Reshaping a minibinder against a MIP18 family-like domain

The target was a MIP18 family-like domain-containing protein, possibly represented here by a single domain. Its binding site was a largely nonpolar surface formed by helices and loops.

Target sequence: MIEELSEENVRKILSVVKHPAIDRSLLDLGILKKITVEESRVIITLALPFSGIPKQIEDYLAHSVREPIKNLGYEVEVKTTVMNQEELQKFLAMEKEAWGI

Starting minibinder, 64 residues: SLEELQALAKEYQDRVEALERKLAAGEEGGPARRRDETNLTEDSVTFKMLAGIVRIEEARAAAQ

Predicted structure:
């Protein structure tokens, strides 16, 4: 019944997933870094702003992207990495803008 | 659990406040100050994420 899932469709579905503290999507913030779609399996790579992020935050973010795709009937694997310098600067600029300063 | 998230958010709030006091009281620059400024940035981002998650989970719990 559901059409075959593509990377573009997954990106569109996840584009509305927002950060818990910032009024921006995970996609816009660069946290949603990579999407790979295999026949019945989706692999999502999240990029965190630095290596010291508590596991509780990591788990929360992973859950927020896993559930919309899992609800479509696909297996989901979530991988985590750390932002490079360019990604980090973009993230920090958006965070500062979202806080109104 | 929500209690664990609340405790962790409090821990990071305390870390941020301590760094703010240290930097405000500090009279020296250099590598030590830059390290404290970096730590403040990272702990502040972490606290904001935790606080946001706590707010969502508290609202979810109150709706039950």
């Amino acid at each position: 019944m559901i059409e075959e899932l593509s990377e573009e469709n997954v990106r569109k579905i996840l584009s509305v997933v927002k950060h818990p503290a910032i009024d921006r999507s995970l996609l816009d913030l660069g946290i949603l870094k990579k999407i790979t779609v295999e026949e019945s399996r989706v692999i999502i790579t999240l990029a965190l702003p630095f290596s010291g992020i508590p596991k509780q935050i990591e788990d929360y973010l992973a859950h927020s992207v896993r559930e919309p795709i899992k609800n479509l009937g696909y297996e989901v694997e979530v991988k985590t990495t750390v932002m490079n310098q360019e990604e980090l600067q973009k993230f920090l600029a958006m965070e500062k803008e979202a806080w109104g300063i | 659990s929500l209690e664990e998230l609340q405790a962790l958010a409090k821990e990071y709030q305390d870390r941020v406040e301590a760094l703010e006091r240290k930097l405000a009281a500090g009279e020296e620059g250099g590598p030590a100050r830059r390290r404290d400024e970096t730590n403040l940035t990272e702990d502040s981002v972490t606290f904001k994420m935790l606080a946001g998650i706590v707010r969502i989970e508290e609202a979810r719990a109150a709706a039950q």

At the start, the binder's second helix lay across target residues including Pro20, Phe50, Ile57, Phe91 and Trp99, while its first helix touched Pro54 and Gln56. All structures and binding outcomes described here were computed, and none was measured. Each design was built on, and compared with, the best one so far, called the baseline.

The first design, p.Ser44Arg, left the modelled interface about the same. Neither serine nor arginine at this second-helix position kept a steady contact with the target, and the starting sequence remained the baseline.

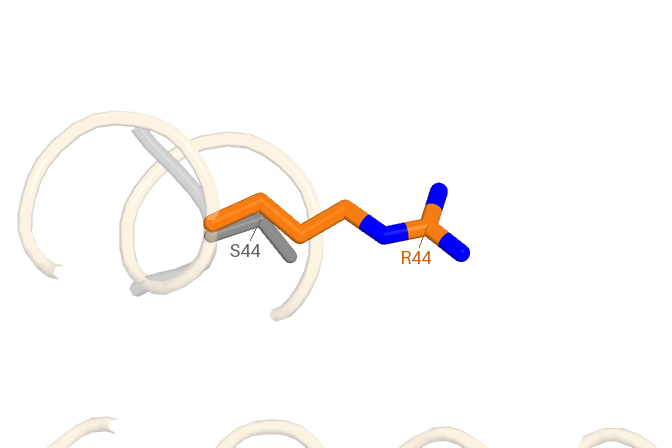
Binder replacement p.Ser44Arg, with the old side chain gray and the new one orange; target residues, blue in close-ups, are too distant to appear here. The close-ups each come from a single predicted structure, whose polar contacts are dashed; the text goes by what most predictions agree on, which may be fewer bonds.

With p.Met49Leu, p.Ile53Leu and p.Ile56Leu together, the modelled interface deteriorated. Binder Leu49 kept target His19 and Ile57 but exchanged Pro49 and Phe91 for Ile22. Binder Leu53 kept the same partners, and Leu56 added target Tyr60. Leucine's shorter reach at position 49 may have mattered, although no replacement was tested alone.

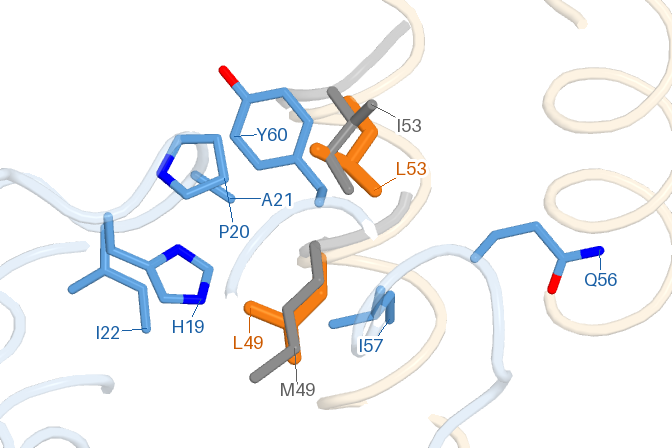
Replacements p.Met49Leu and p.Ile53Leu with target His19, Pro20, Ile22, Ile57 and Tyr60.

Next came p.Thr46Val, and the modelled interface improved. Binder Thr46 had rested against target Pro54; valine kept that contact and added Phe50, although binder Met49 lost target Pro49. Valine has a methyl where threonine has a hydroxyl, which probably suited this nonpolar patch without adding much bulk. This design became the baseline.

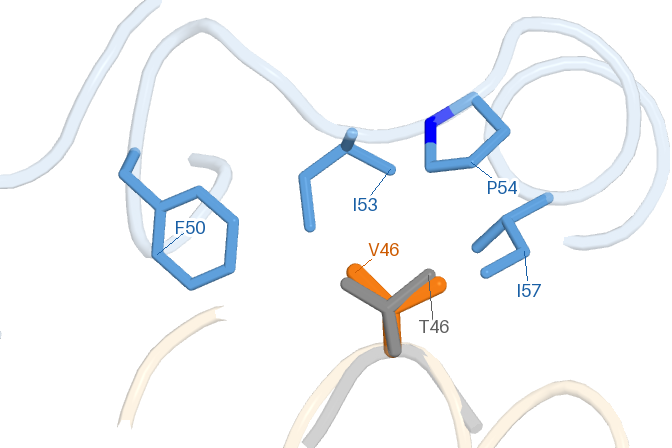
Replacement p.Thr46Val with target Phe50, Ile53, Pro54 and Ile57.

At the same position, p.Val46Ile made the modelled interface deteriorate. Isoleucine retained target Phe50 and Pro54 and also reached the target's Ile53. An added contact need not mean a better fit, and the extra carbon may have crowded the patch. Valine stayed.

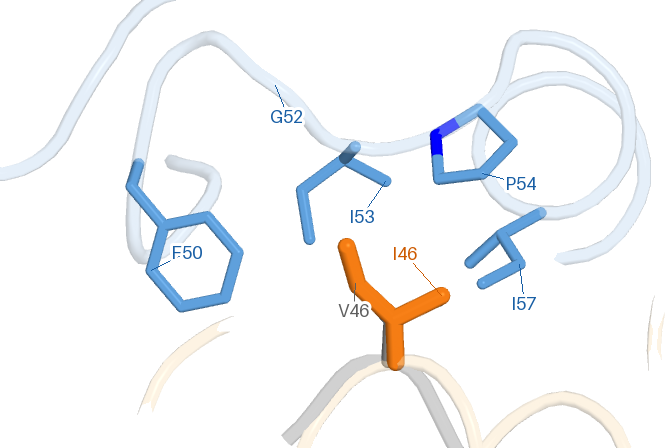
Replacement p.Val46Ile with target Phe50, Ile53, Pro54 and Ile57.

After p.Glu42Pro, the modelled interface deteriorated sharply. Proline touched target Phe50 as glutamate had, but binder Val46 lost that ring, and target Leu92 now met binder Leu40 instead of Thr41. Proline lacks the backbone hydrogen used in helical hydrogen bonds, so it plausibly distorted this part of the second helix.

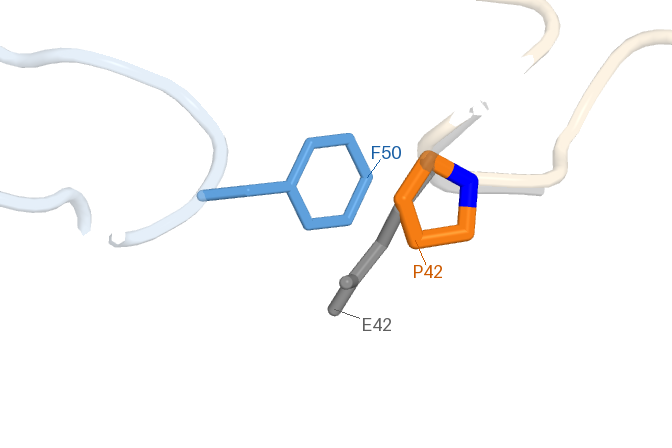
Replacement p.Glu42Pro beside target Phe50.

The next design combined p.Met49Tyr, p.Leu50Tyr and p.Gly52Gln, and its modelled interface deteriorated greatly. Binder Tyr49 formed a hydrogen bond to target His19 but lost Phe91, binder Tyr50 bonded to target Gln56, and binder Gln52 lay against target Pro20, Ala21 and Trp99. Meanwhile, the first helix lost contacts with target Pro54 and Gln56. The combined bulk may have displaced the binder, outweighing the new hydrogen bonds.

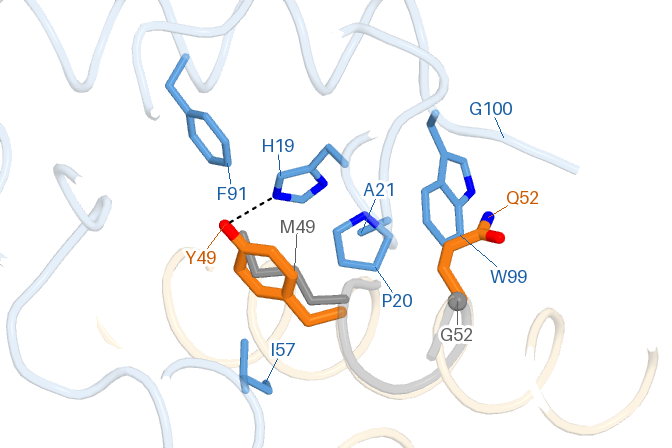
Replacements p.Met49Tyr and p.Gly52Gln with target His19, Pro20, Ala21, Phe91 and Trp99.

In the first helix, p.Leu8Thr caused the modelled interface to deteriorate. Binder Leu8 had spanned target Pro54 and Gln56, whereas the shorter threonine hydrogen-bonded to Gln56 and no longer reached Pro54. Such a bond competes with water and probably did not repay the lost nonpolar contact.

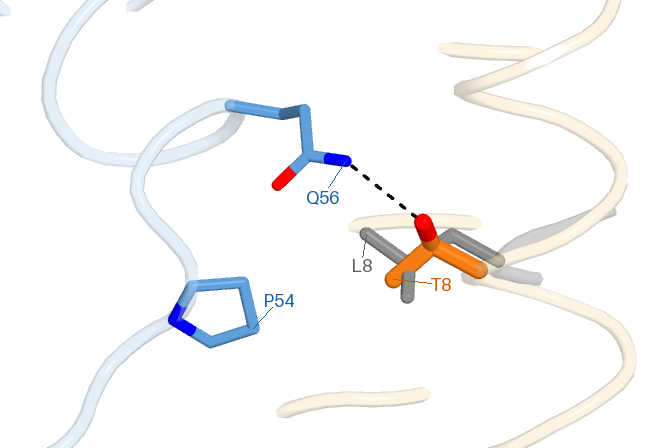
Replacement p.Leu8Thr with target Pro54 and Gln56.

With p.Gly52Tyr, the modelled interface also deteriorated. Binder Gly52 had only grazed target Pro20 and Ala21. Tyrosine pressed against both, but binder Thr41 lost target Leu92 and binder Met49 lost target Phe91. Glycine, having no side chain, may have let the helix sit closer to this loop.

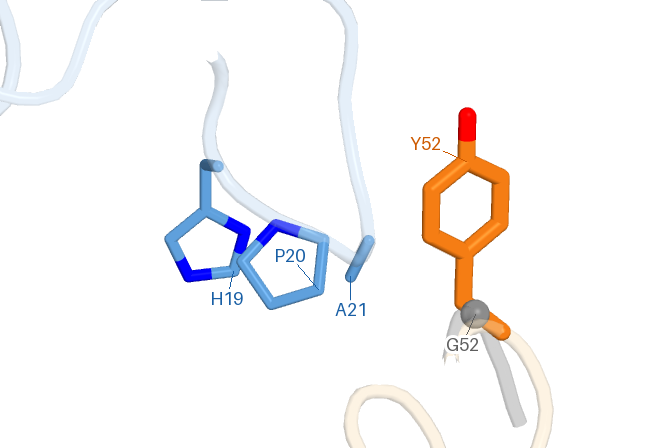
Replacement p.Gly52Tyr with target His19, Pro20 and Ala21.

When p.Thr41Phe, p.Gly52Arg and p.Ile56Met were combined, the modelled interface deteriorated markedly. Binder positions 41 and 56 kept their partners, and Arg52 hydrogen-bonded to the backbone of target Pro20. However, binder Lys48 lost a salt bridge to target Glu95, while binder Leu5 and Met49 parted from target Gln56 and Phe91, respectively. Crowding at position 52 was again a plausible cause, though not isolated here.

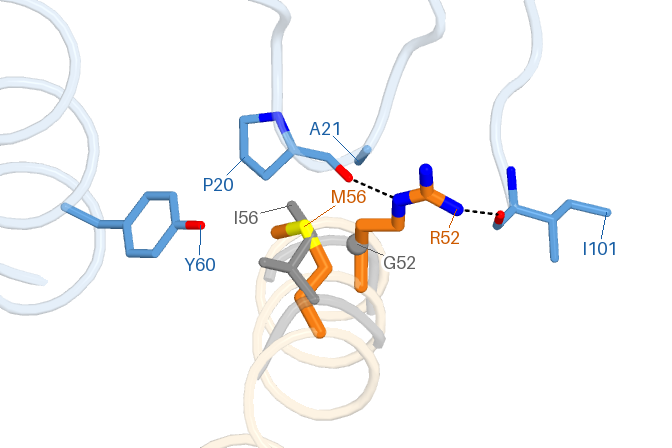
Replacements p.Gly52Arg and p.Ile56Met with target Pro20, Ala21 and Tyr60.

The replacement p.Lys48His improved the modelled interface. Binder Lys48 had leaned on target Trp99 and paired its charge with Glu95. Histidine gave up the salt bridge but hydrogen-bonded to both residues while staying against the tryptophan. Its compact ring can both donate and accept hydrogen bonds, which likely suited this pair. The baseline now carried Val46 and His48.

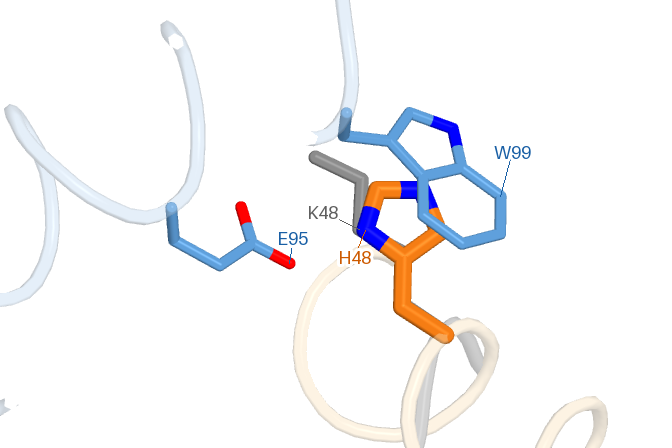
Replacement p.Lys48His with target Glu95 and Trp99.

Following p.Val45Leu, the modelled interface deteriorated severely. Binder Val45 had sat against target Phe50 and Phe91; leucine kept Phe50 but met Glu95 in place of Phe91. Binder His48 lost its hydrogen bonds, and Thr41 lost target Leu92. The longer side chain apparently intruded on its neighbours, showing how disruptive a chemically mild replacement can be.

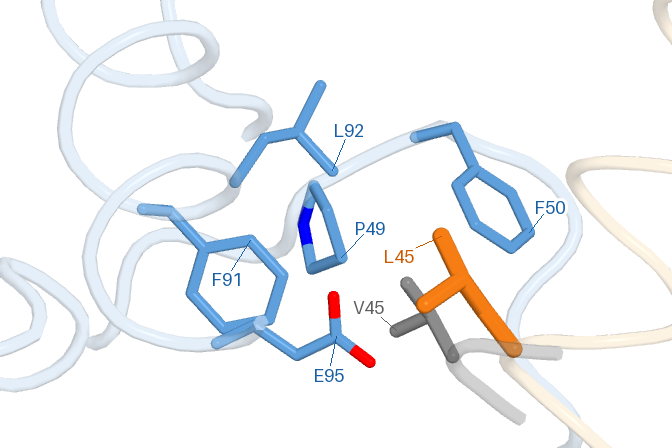
Replacement p.Val45Leu with target Phe50, Phe91, Leu92 and Glu95.

A design carrying p.Glu11Tyr, p.Val46Ser and p.His48Arg left the modelled interface essentially level. Binder position 11 had no lasting contact before or after. Binder Ser46 kept target Pro54 but lost Phe50 and Ile57, and binder Leu8 lost Pro54. Binder Arg48 stayed against target Trp99 and replaced histidine's hydrogen bonds with a salt bridge to Glu95. Gains and losses may have cancelled, and the baseline stood.

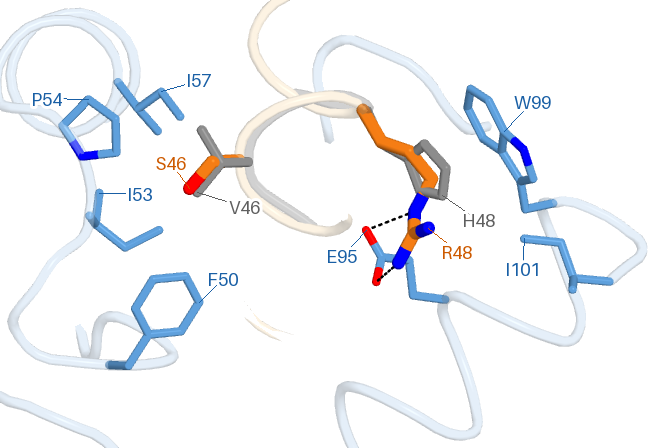
Replacements p.His48Arg and p.Val46Ser with target Phe50, Pro54, Ile57, Glu95 and Trp99.

With p.Gln6Arg, p.Ala9Arg and p.Met49Phe, the modelled interface improved. Binder Phe49 kept methionine's contacts with target His19, Ile57 and Phe91 and added Pro20, Ile31 and Leu61, suggesting that the ring filled a hydrophobic pocket more completely. Binder positions 6 and 9 made no stable target contact in either form, but the arginines could have influenced helix stability or overall charge, so phenylalanine could not take sole credit. All three entered the baseline.

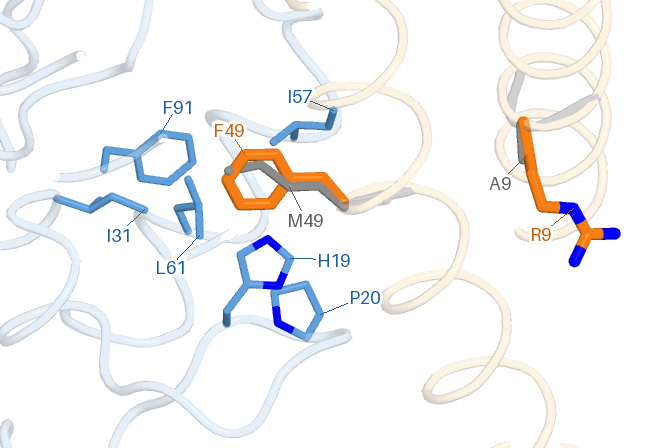
Replacements p.Met49Phe and p.Ala9Arg with target His19, Pro20, Ile31, Ile57, Leu61 and Phe91.

Tried alone, p.Thr41Phe made the modelled interface deteriorate. Both threonine and phenylalanine touched target Leu92, so the contacts did not explain the result.

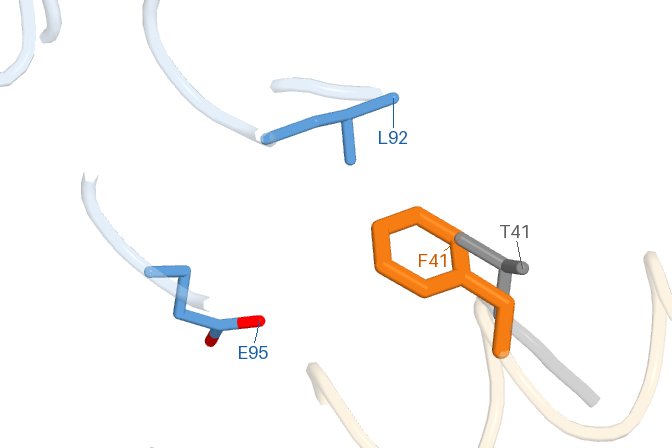
Replacement p.Thr41Phe with target Leu92 and Glu95.

Under p.Glu42Ile, p.His48Thr and p.Phe49Arg, the modelled interface deteriorated drastically. The binder could not be placed reliably, leaving its new contacts unknown. The original residues had engaged target Phe50, the Glu95 and Trp99 pair, and the hydrophobic pocket, respectively. Burying arginine's charge in that pocket would probably be costly, but any of the replacements could have contributed.

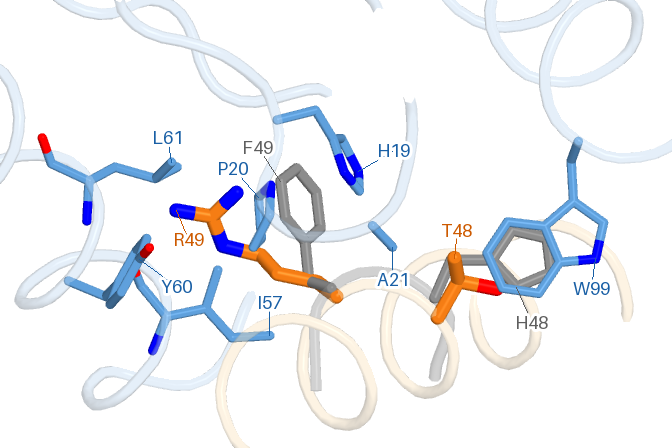
Replacements p.Phe49Arg and p.His48Thr, laid onto the earlier design's pose, with target His19, Ile57, Leu61 and Trp99.

With p.Gly52Glu, the modelled interface deteriorated steeply. Glutamate lay against target Pro20 and Ala21, which glycine had merely brushed, and binder Ile53 lost target Ile57. Every design with a side chain at position 52 had fared worse, whether it was neutral, aromatic, positive or negative, pointing to limited room as the likely cause.

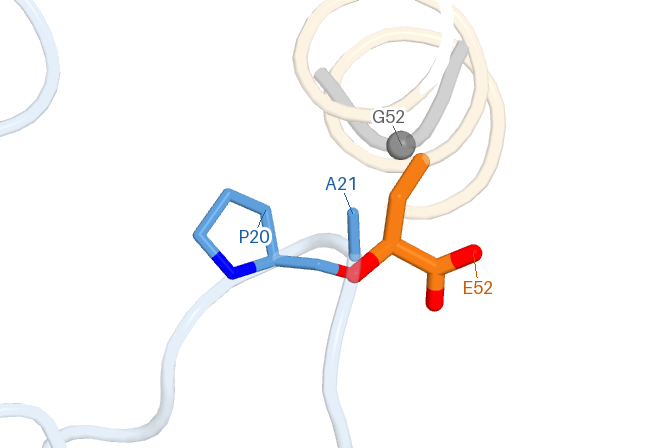
Replacement p.Gly52Glu with target Pro20 and Ala21.

The best design overall carried p.Gln6Arg, p.Ala9Arg, p.Thr46Val, p.Lys48His and p.Met49Phe. Its modelled interface had improved greatly over the start and was predicted with confidence.

Final sequence: SLEELRALRKEYQDRVEALERKLAAGEEGGPARRRDETNLTEDSVVFHFLAGIVRIEEARAAAQ

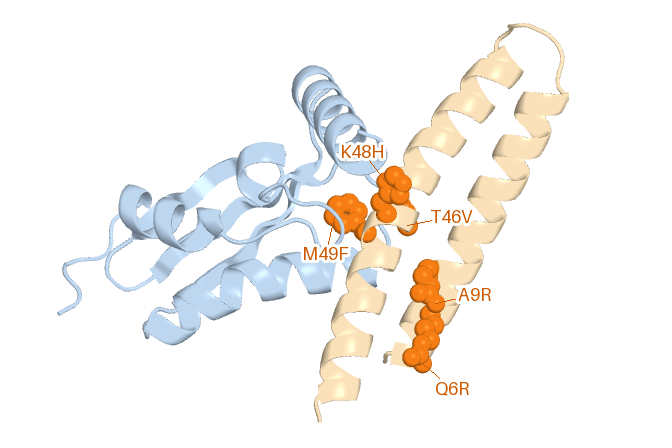
The whole final complex, with the target pale blue, the binder pale orange and side chains that differ from the start as orange spheres.

For this target, the predictions favored a closely seated helix with a mostly nonpolar face. At its centre, binder Phe49, introduced only alongside other replacements, occupied the pocket lined by target His19, Pro20, Ile31, Ile57, Leu61 and Phe91. Compact valines suited binder positions 45 and 46 beside target Phe50. Position 48 favored a side chain able to engage both target Glu95 and Trp99, with histidine ahead of lysine and arginine tolerated in one combination. Binder Leu50, Ile53 and Ile56 extended the nonpolar face over target Ile57, Tyr60 and Pro20, while binder Leu5, Leu8 and Tyr12 covered target Pro54 and Gln56.

The predictions also favored keeping glycine at binder position 52 and avoiding proline at 42, phenylalanine at 41, larger side chains at 45 and 46, and a short polar one at 8. Leucine, tyrosine and arginine at 49 appeared only in combinations that fared worse. New contacts and hydrogen bonds generally did not help when they came at the expense of the surrounding fit.